Q: Which surface of the bacterial Ribonuclease P protein component does this minibinder cover?

Target: MSTLNFPKSARLLRPAEFKNVFNDPVRFSRNGVIVLARKTASGTARVGLAVAKKHVKRAHERNRIKRLARETFRLHPVRNCGMDCVVLVRHGVAEASNEELRTALNAAWKRLFEQCAAS

Starting binder: QFTDEELRRMASSFMQLAGGLSAEFSETGRKSFAAFAKALRAFIKYLSKKGSEKAKRLKREFEDIVIFLEDLFDQ

Predicted complex (target, then binder):
Amino acid sequence: MSTLNFPKSARLLRPAEFKNVFNDPVRFSRNGVIVLARKTASGTARVGLAVAKKHVKRAHERNRIKRLARETFRLHPVRNCGMDCVVLVRHGVAEASNEELRTALNAAWKRLFEQCAAS
Amino acid sequence: QFTDEELRRMASSFMQLAGGLSAEFSETGRKSFAAFAKALRAFIKYLSKKGSEKAKRLKREFEDIVIFLEDLFDQ
Repeated sequence: MSTLNFPKSARLLRPAEFKNVFNDPVRFSRNGVIVLARKTASGTARVGLAVAKKHVKRAHERNRIKRLARETFRLHPVRNCGMDCVVLVRHGVAEASNEELRTALNAAWKRLFEQCAAS
Repeated sequence: QFTDEELRRMASSFMQLAGGLSAEFSETGRKSFAAFAKALRAFIKYLSKKGSEKAKRLKREFEDIVIFLEDLFDQ
């Protein structure tokens, strides 16, 4: 569940926080990974992961996707942006390799970082 | 038939209900989610029949919300 490199403060925890992200977010979608994000007044990013059983039936595949999302987020400058982010997956996402998922996730973080830096 | 403004009000109402259901992580919440998800999927189907850009955007937004809620409630 939690790692030393993904603190509780970097996670979306409250329902209102999730609701706000779904209100006209910046949206990135690639290889069955969807990242939604919205600017906040804070100085740090927070991430909620939603890897639905209905779309990824095997637990080890859900854990693989969650691990890759956490690792790529932790290592990217986007974590220092004032943004709340939600990672969603579509049916079929587990067919992507680790390299493909890392590429999609890093492209998402880059897109969000550019949005943060531009304003 | 719903106007674009009525669709926006319905979307806001659904977002408020989703927030309440996500705060109530219990067996009662799971049963309420099942009814909510059915209603939301019917609304998504209705939006699929409208051709407006606002309806297409709302459809996508609600599909994303359903994905999120399915994860939250042990889909």

A: It covers a helical patch around the target's P15, F18 and F22, a strand surface bearing R27, L36 and L88, and a lysine-rich loop from A50 to H55. The binder's third helix makes most of the contacts. All structures and binding outcomes here are computed, not measured. Each design alters the template, meaning the best binder so far.

Q: What does D71L do, in the binder's third helix?

A: The modelled interaction gets weaker. D71 lies against the target's A50, V51 and A52 and hydrogen-bonds to the V51 backbone. With leucine, the binder cannot be placed reliably. A larger, nonpolar side chain may fit poorly so close to the loop's backbone.

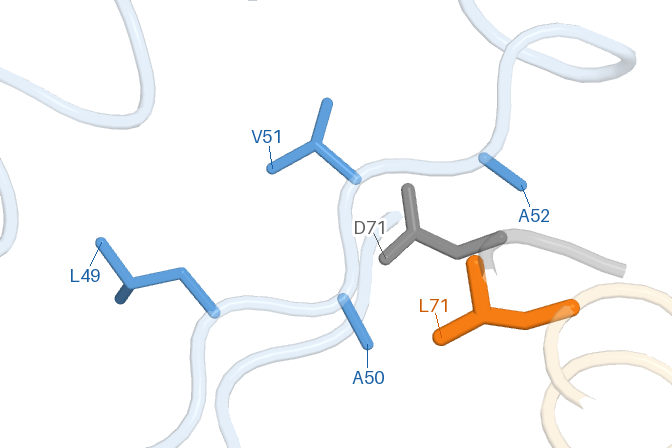
D71L beside target L49 to A52, with the old side chain gray, the new one orange and target residues blue. Here and below, any dashes link polar atoms that lie close in one sampled model; only those that persist from model to model count as bonds in the text.

Q: And S22N, in the first helix?

A: This weakens the modelled interaction. Serine rests against the target's P15, whereas the asparagine design has no dependable pose. There may be little room beside the proline ring.

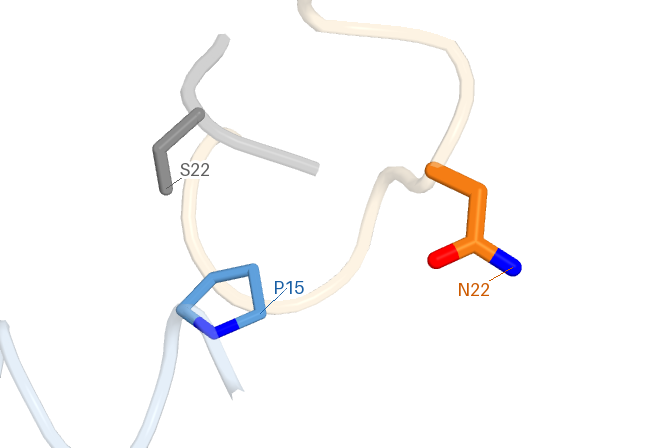
S22N near target P15, with the variant laid onto the template's pose.

Q: What about S12M+G19V+I65M+D71S?

A: The modelled interaction gets stronger, and this becomes the template. In the first helix, positions 12 and 19 go from no steady contact to M12 meeting the target's F22 and N23, and V19 covering P15 and A16. M65 keeps isoleucine's contact with F22. S71 stays against A50 and A52 but gives up the V51 hydrogen bond.

Elsewhere, binder Q16, E70 and D74 settle against target K19, K54 and K53 respectively, while binder R57 loses its salt bridge to D24. Added nonpolar coverage plausibly helps, but no single swap can take the credit.

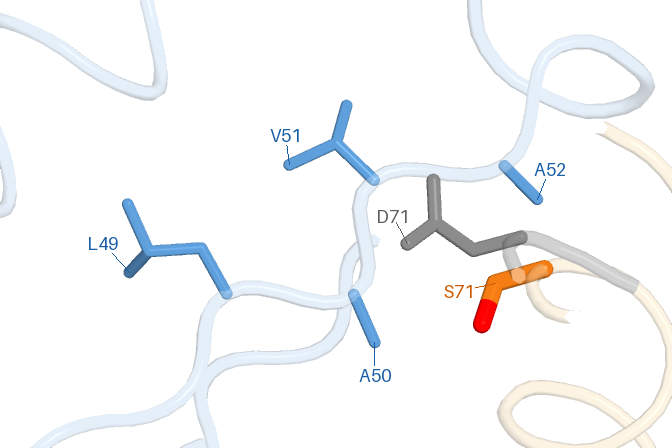
D71S beside target L49, A50, V51 and A52.

Q: How does R41M+I67L+E70I+S71V fare?

A: The modelled interaction becomes much weaker, and the binder's position is uncertain. In the template, R41 in the second helix sits near the target's like-charged K54, I67 contacts H55 and L88, E70 forms a salt bridge with K54 and a hydrogen bond with H55, and S71 meets A50 and A52. Removing polar groups beside this loop may be costly, though the swaps cannot be separated.

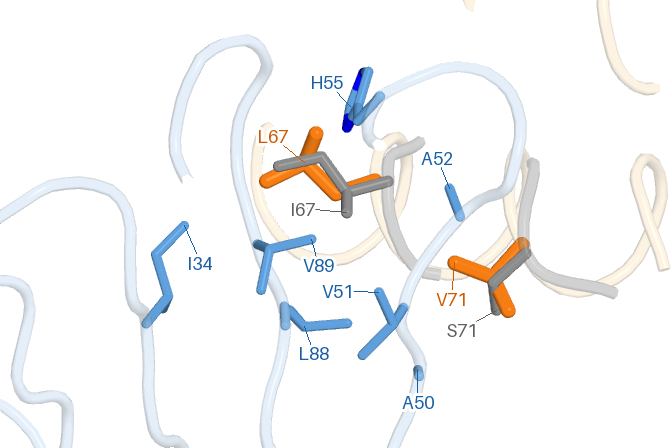
I67L and S71V among target I34, A50 to A52, H55, L88 and V89.

Q: What happens with E70Y?

A: It strengthens the modelled interaction and is carried forward. Tyrosine gives up the salt bridge to the target's K54 and the hydrogen bond to H55, but still lies against K54. An aromatic ring can cover a lysine's hydrocarbon stem, which may be worth more than an exposed charge pair. Binder V19 also reaches target K19, and binder R57 pairs with D24 again.

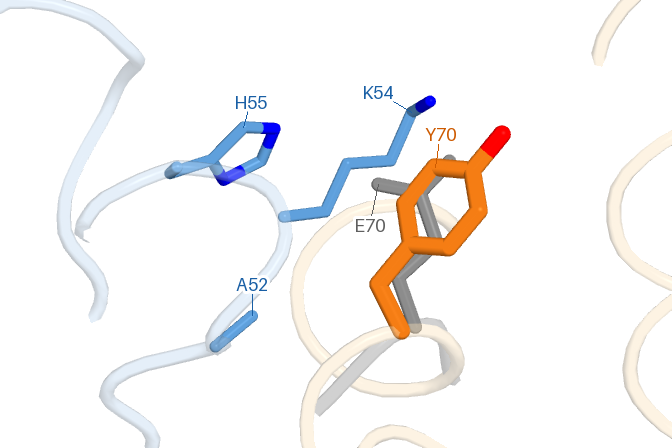
E70Y beside target A52, K54 and H55.

Q: And R8K+Q16N, both in the first helix?

A: The modelled interaction gets much stronger, making this the template. R8 has no steady contact, but K8 forms a salt bridge with the target's D24, which binder R57 releases. N16, like glutamine, touches and hydrogen-bonds to target K19. The new charge pair or the shorter, less flexible amide could help; neither is tested alone.

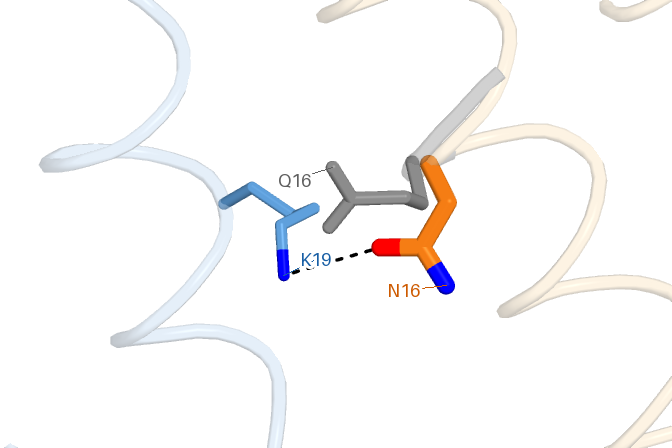
Q16N beside target K19.

Q: What comes of N16H+D74V?

A: A much weaker modelled interaction, with no trustworthy pose. In the template, N16 hydrogen-bonds to the target's K19, while D74, near the binder's end, touches A52 and K53 and hydrogen-bonds to the K53 backbone. Valine's side chain cannot make that bond, and histidine changes the geometry offered to K19. Either could be responsible.

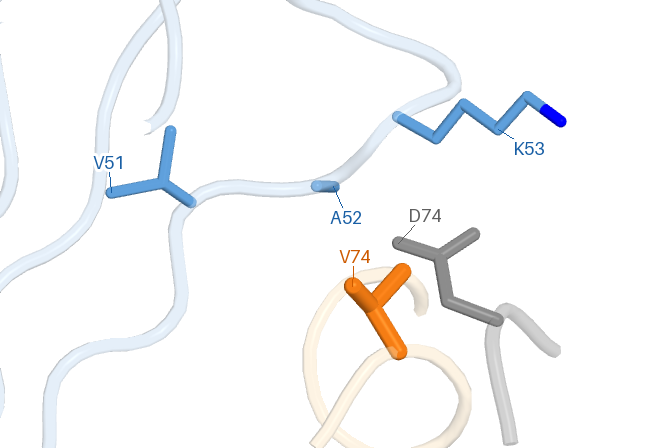
D74V beside target V51, A52 and K53.

Q: What does D64T do, in the third helix?

A: The modelled interaction weakens sharply. D64 forms a salt bridge with the target's R27 and lies against L36 and L88. Threonine keeps L36 and hydrogen-bonds to R27, but loses the charge pairing and L88. New contacts from binder M12 to F22 and N23, and from I67 to R90, do not compensate. The negative charge appears to matter.

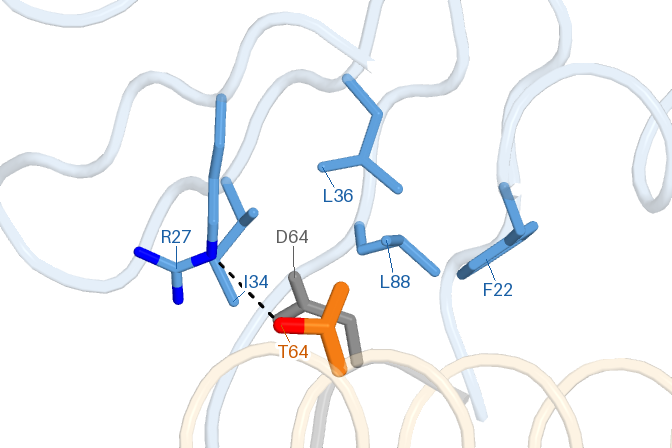
D64T among target F22, R27, I34, L36 and L88.

Q: How about V19M?

A: The modelled interaction gets much weaker. Valine fits against the target's P15, A16 and K19. Methionine keeps P15 and K19 but misses A16, and binder K8 loses its bridge to D24. A compact branched group probably suits this spot better than a long chain that may shift the helix.

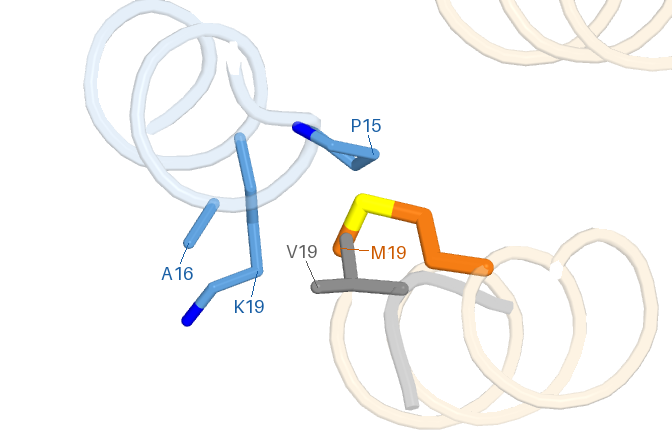
V19M beside target P15, A16 and K19.

Q: And Y70D?

A: It makes the modelled interaction weaker. Tyrosine lies along the target's K54, while aspartate only grazes A52, K54 and H55. Binder R41 also ends up near K54, positive against positive. An acid might seem natural beside a lysine, but covering it seems to count for more.

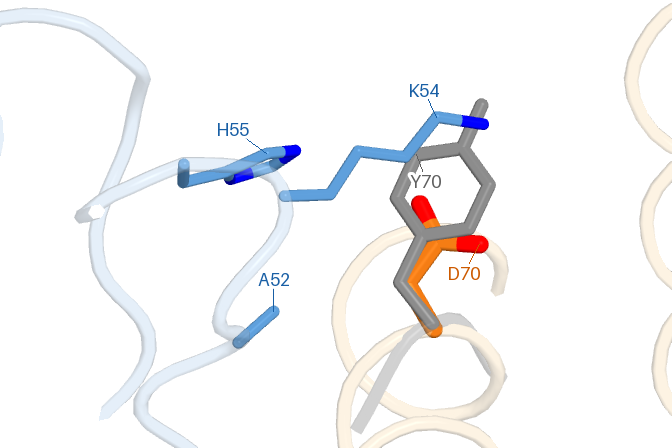
Y70D beside target A52, K54 and H55.

Q: What about K8Y+N16Y+S22E+R60E?

A: Together they leave the modelled interaction much weaker. Y8 merely brushes the target's N23, giving up the D24 salt bridge. Y16 touches K19 without the hydrogen bond, E22 stays against P15, and binder V19 loses A16. In the third helix, E60 turns a like-charge encounter with target R27 into a salt bridge. Any benefit there is apparently outweighed by the first-helix changes, though their shares are unknown.

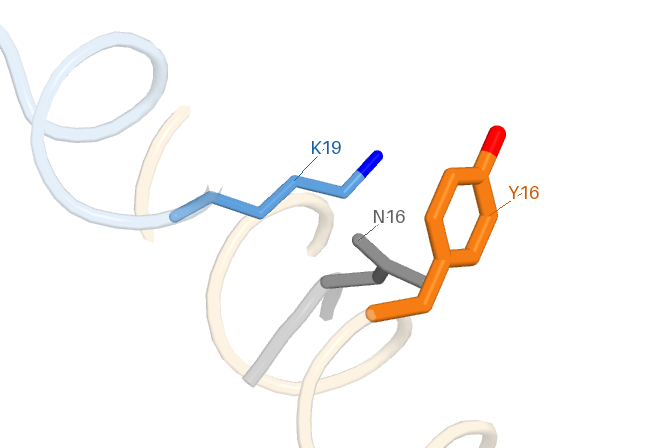
N16Y beside target K19.

Q: What does R60A do?

A: The modelled interaction is about the same, so the template keeps arginine. R60 leans on the target's R27 despite their matching charges, and alanine hardly reaches it. Lost contact and relieved repulsion may cancel, or both may be minor.

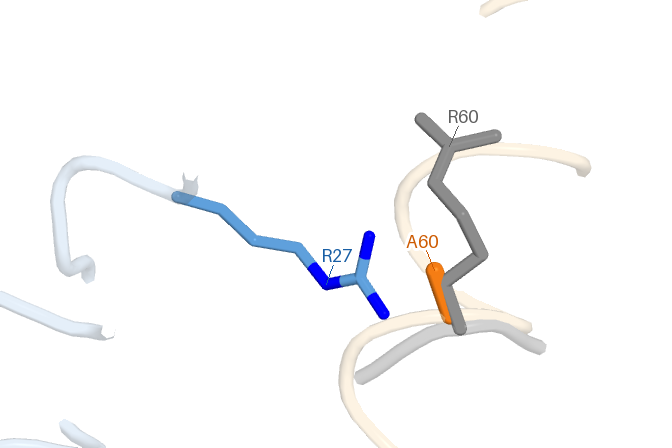
R60A near target R27.

Q: How does F62Y+Y70E turn out?

A: The modelled interaction is much weaker. Position 62, in the third helix, has no steady target contact with either ring. E70 touches the target's K54 and restores the salt bridge, but binder R41 again sits near that lysine. This agrees with the earlier preference for tyrosine at 70, although the added hydroxyl at 62 could also disturb the binder itself.

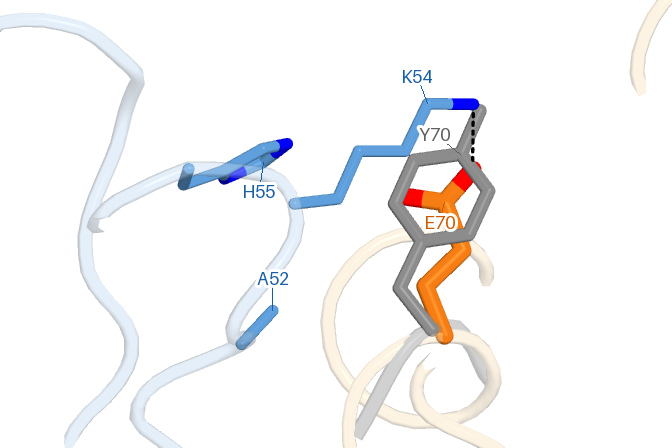
Y70E beside target A52, K54 and H55.

Q: And D64I?

A: The modelled interaction gets far weaker, and no reliable pose emerges. Isoleucine might seem suited to aspartate's nonpolar neighbours, the target's L36 and L88, but it cannot form the salt bridge with R27. As with threonine, losing that charge is a likely cause.

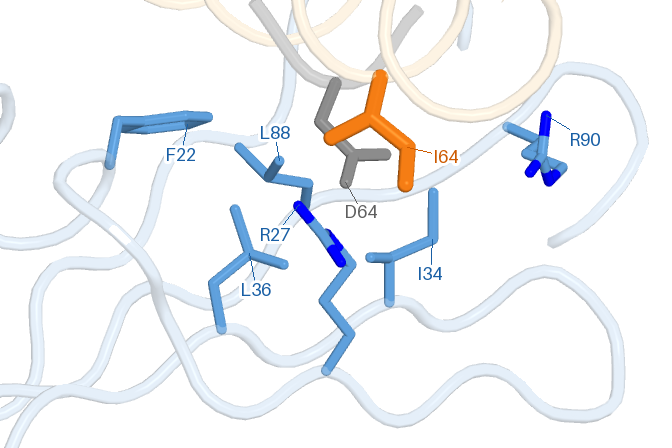
D64I among target F22, R27, I34, L36, L88 and R90.

Q: What happens with S22A?

A: The modelled interaction weakens. Alanine lacks serine's steady contact with the target's P15. Binder M12 gains target F22, while binder M15 loses K19. Since both larger asparagine and smaller alanine fall short, serine's particular size and hydroxyl may suit this edge.

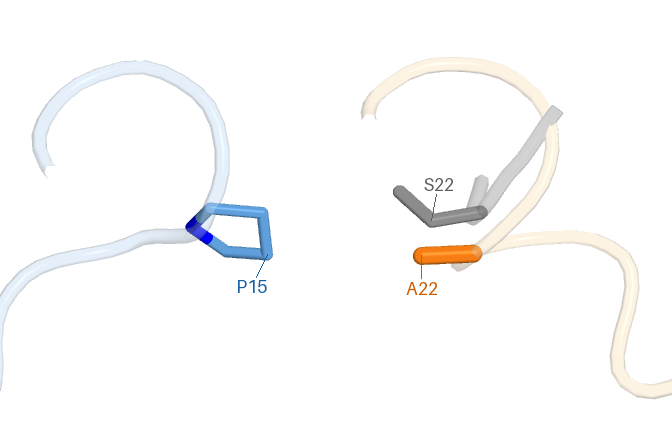
S22A near target P15.

Q: What about F33I, in the second helix?

A: The modelled interaction gets stronger, and the swap joins the template. Neither residue steadily touches the target, so the contacts do not explain the gain. An effect on how the binder's helices sit together is possible.

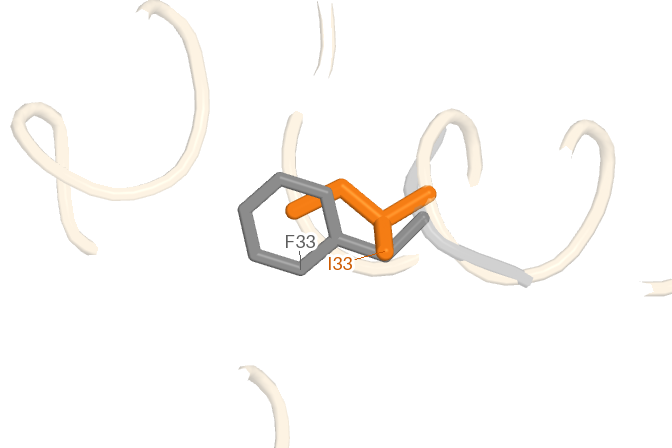
F33I, with no target residue close enough to be drawn.

Q: How does R60A fare on this template?

A: It again leaves the modelled interaction essentially unchanged, and is not kept. Arginine's like-charge contact with the target's R27 dwindles to a faint touch with alanine, suggesting that this side chain contributes little on balance.

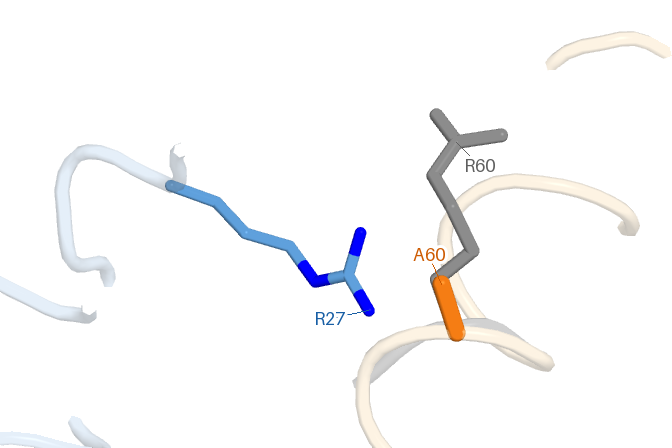
R60A near target R27, on the template carrying I33.

Q: And D64M?

A: The modelled interaction becomes much weaker. Methionine contacts the target's R27, L36 and L88 and also reaches I34, but has no salt bridge. Broader nonpolar contact apparently cannot replace the pairing with R27, which threonine and isoleucine also lack.

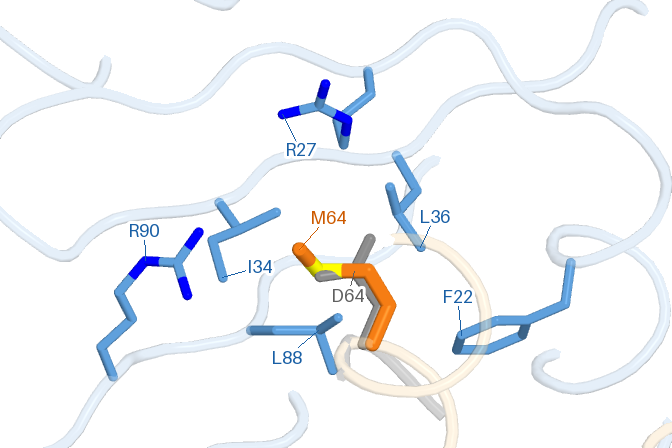
D64M among target F22, R27, I34, L36, L88 and R90.

Q: Which design is best overall?

A: It is the template carrying R8K+S12M+Q16N+G19V+F33I+I65M+E70Y+D71S. Its modelled interaction is much stronger than that of the starting binder, and its interface is predicted with confidence.

Final binder: QFTDEELKRMAMSFMNLAVGLSAEFSETGRKSIAAFAKALRAFIKYLSKKGSEKAKRLKREFEDMVIFLYSLFDQ

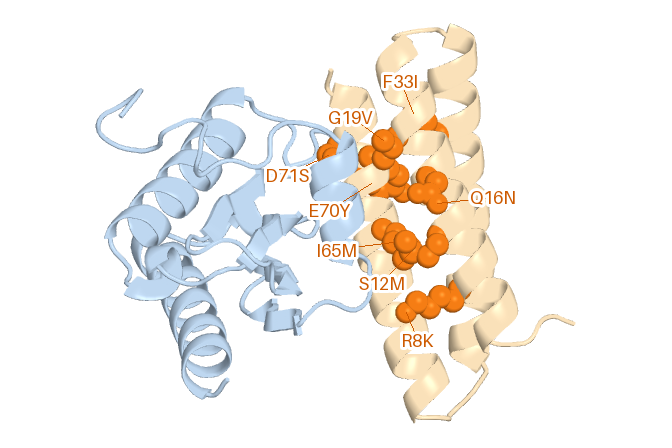
The whole final complex, with the target pale blue, the binder pale orange and side chains that differ from the start as orange spheres.

Q: What does this target want from a binder?

A: The predictions favor nonpolar coverage of its helical patch, an acid for R27, and a close fit along the loop. Binder M15, V19, M65, F68 and L72 together cover the target's P15, A16, F18, K19 and F22, while I67 meets H55 and L88. Of these, only position 19 is tested alone, and compact valine beats methionine. Serine is preferred at 22, although its P15 contact is not steady in the final model.

The clearest preference is for aspartate at binder position 64, paired with target R27. At 70, the predictions favor an aromatic ring against K54 and H55 over an acid. Designs with higher predicted affinity also carry small S71 against A50 and A52, N16 hydrogen-bonded to K19, and D74 hydrogen-bonded to the K53 backbone, though that evidence comes mostly from combined swaps. Position 60 tolerates alanine, and isoleucine at 33 helps without touching the target.

The predictions argue against uncharged replacements at 64, a long chain at 19, larger nonpolar groups at 71, and giving up the ring at 70 merely to match charges.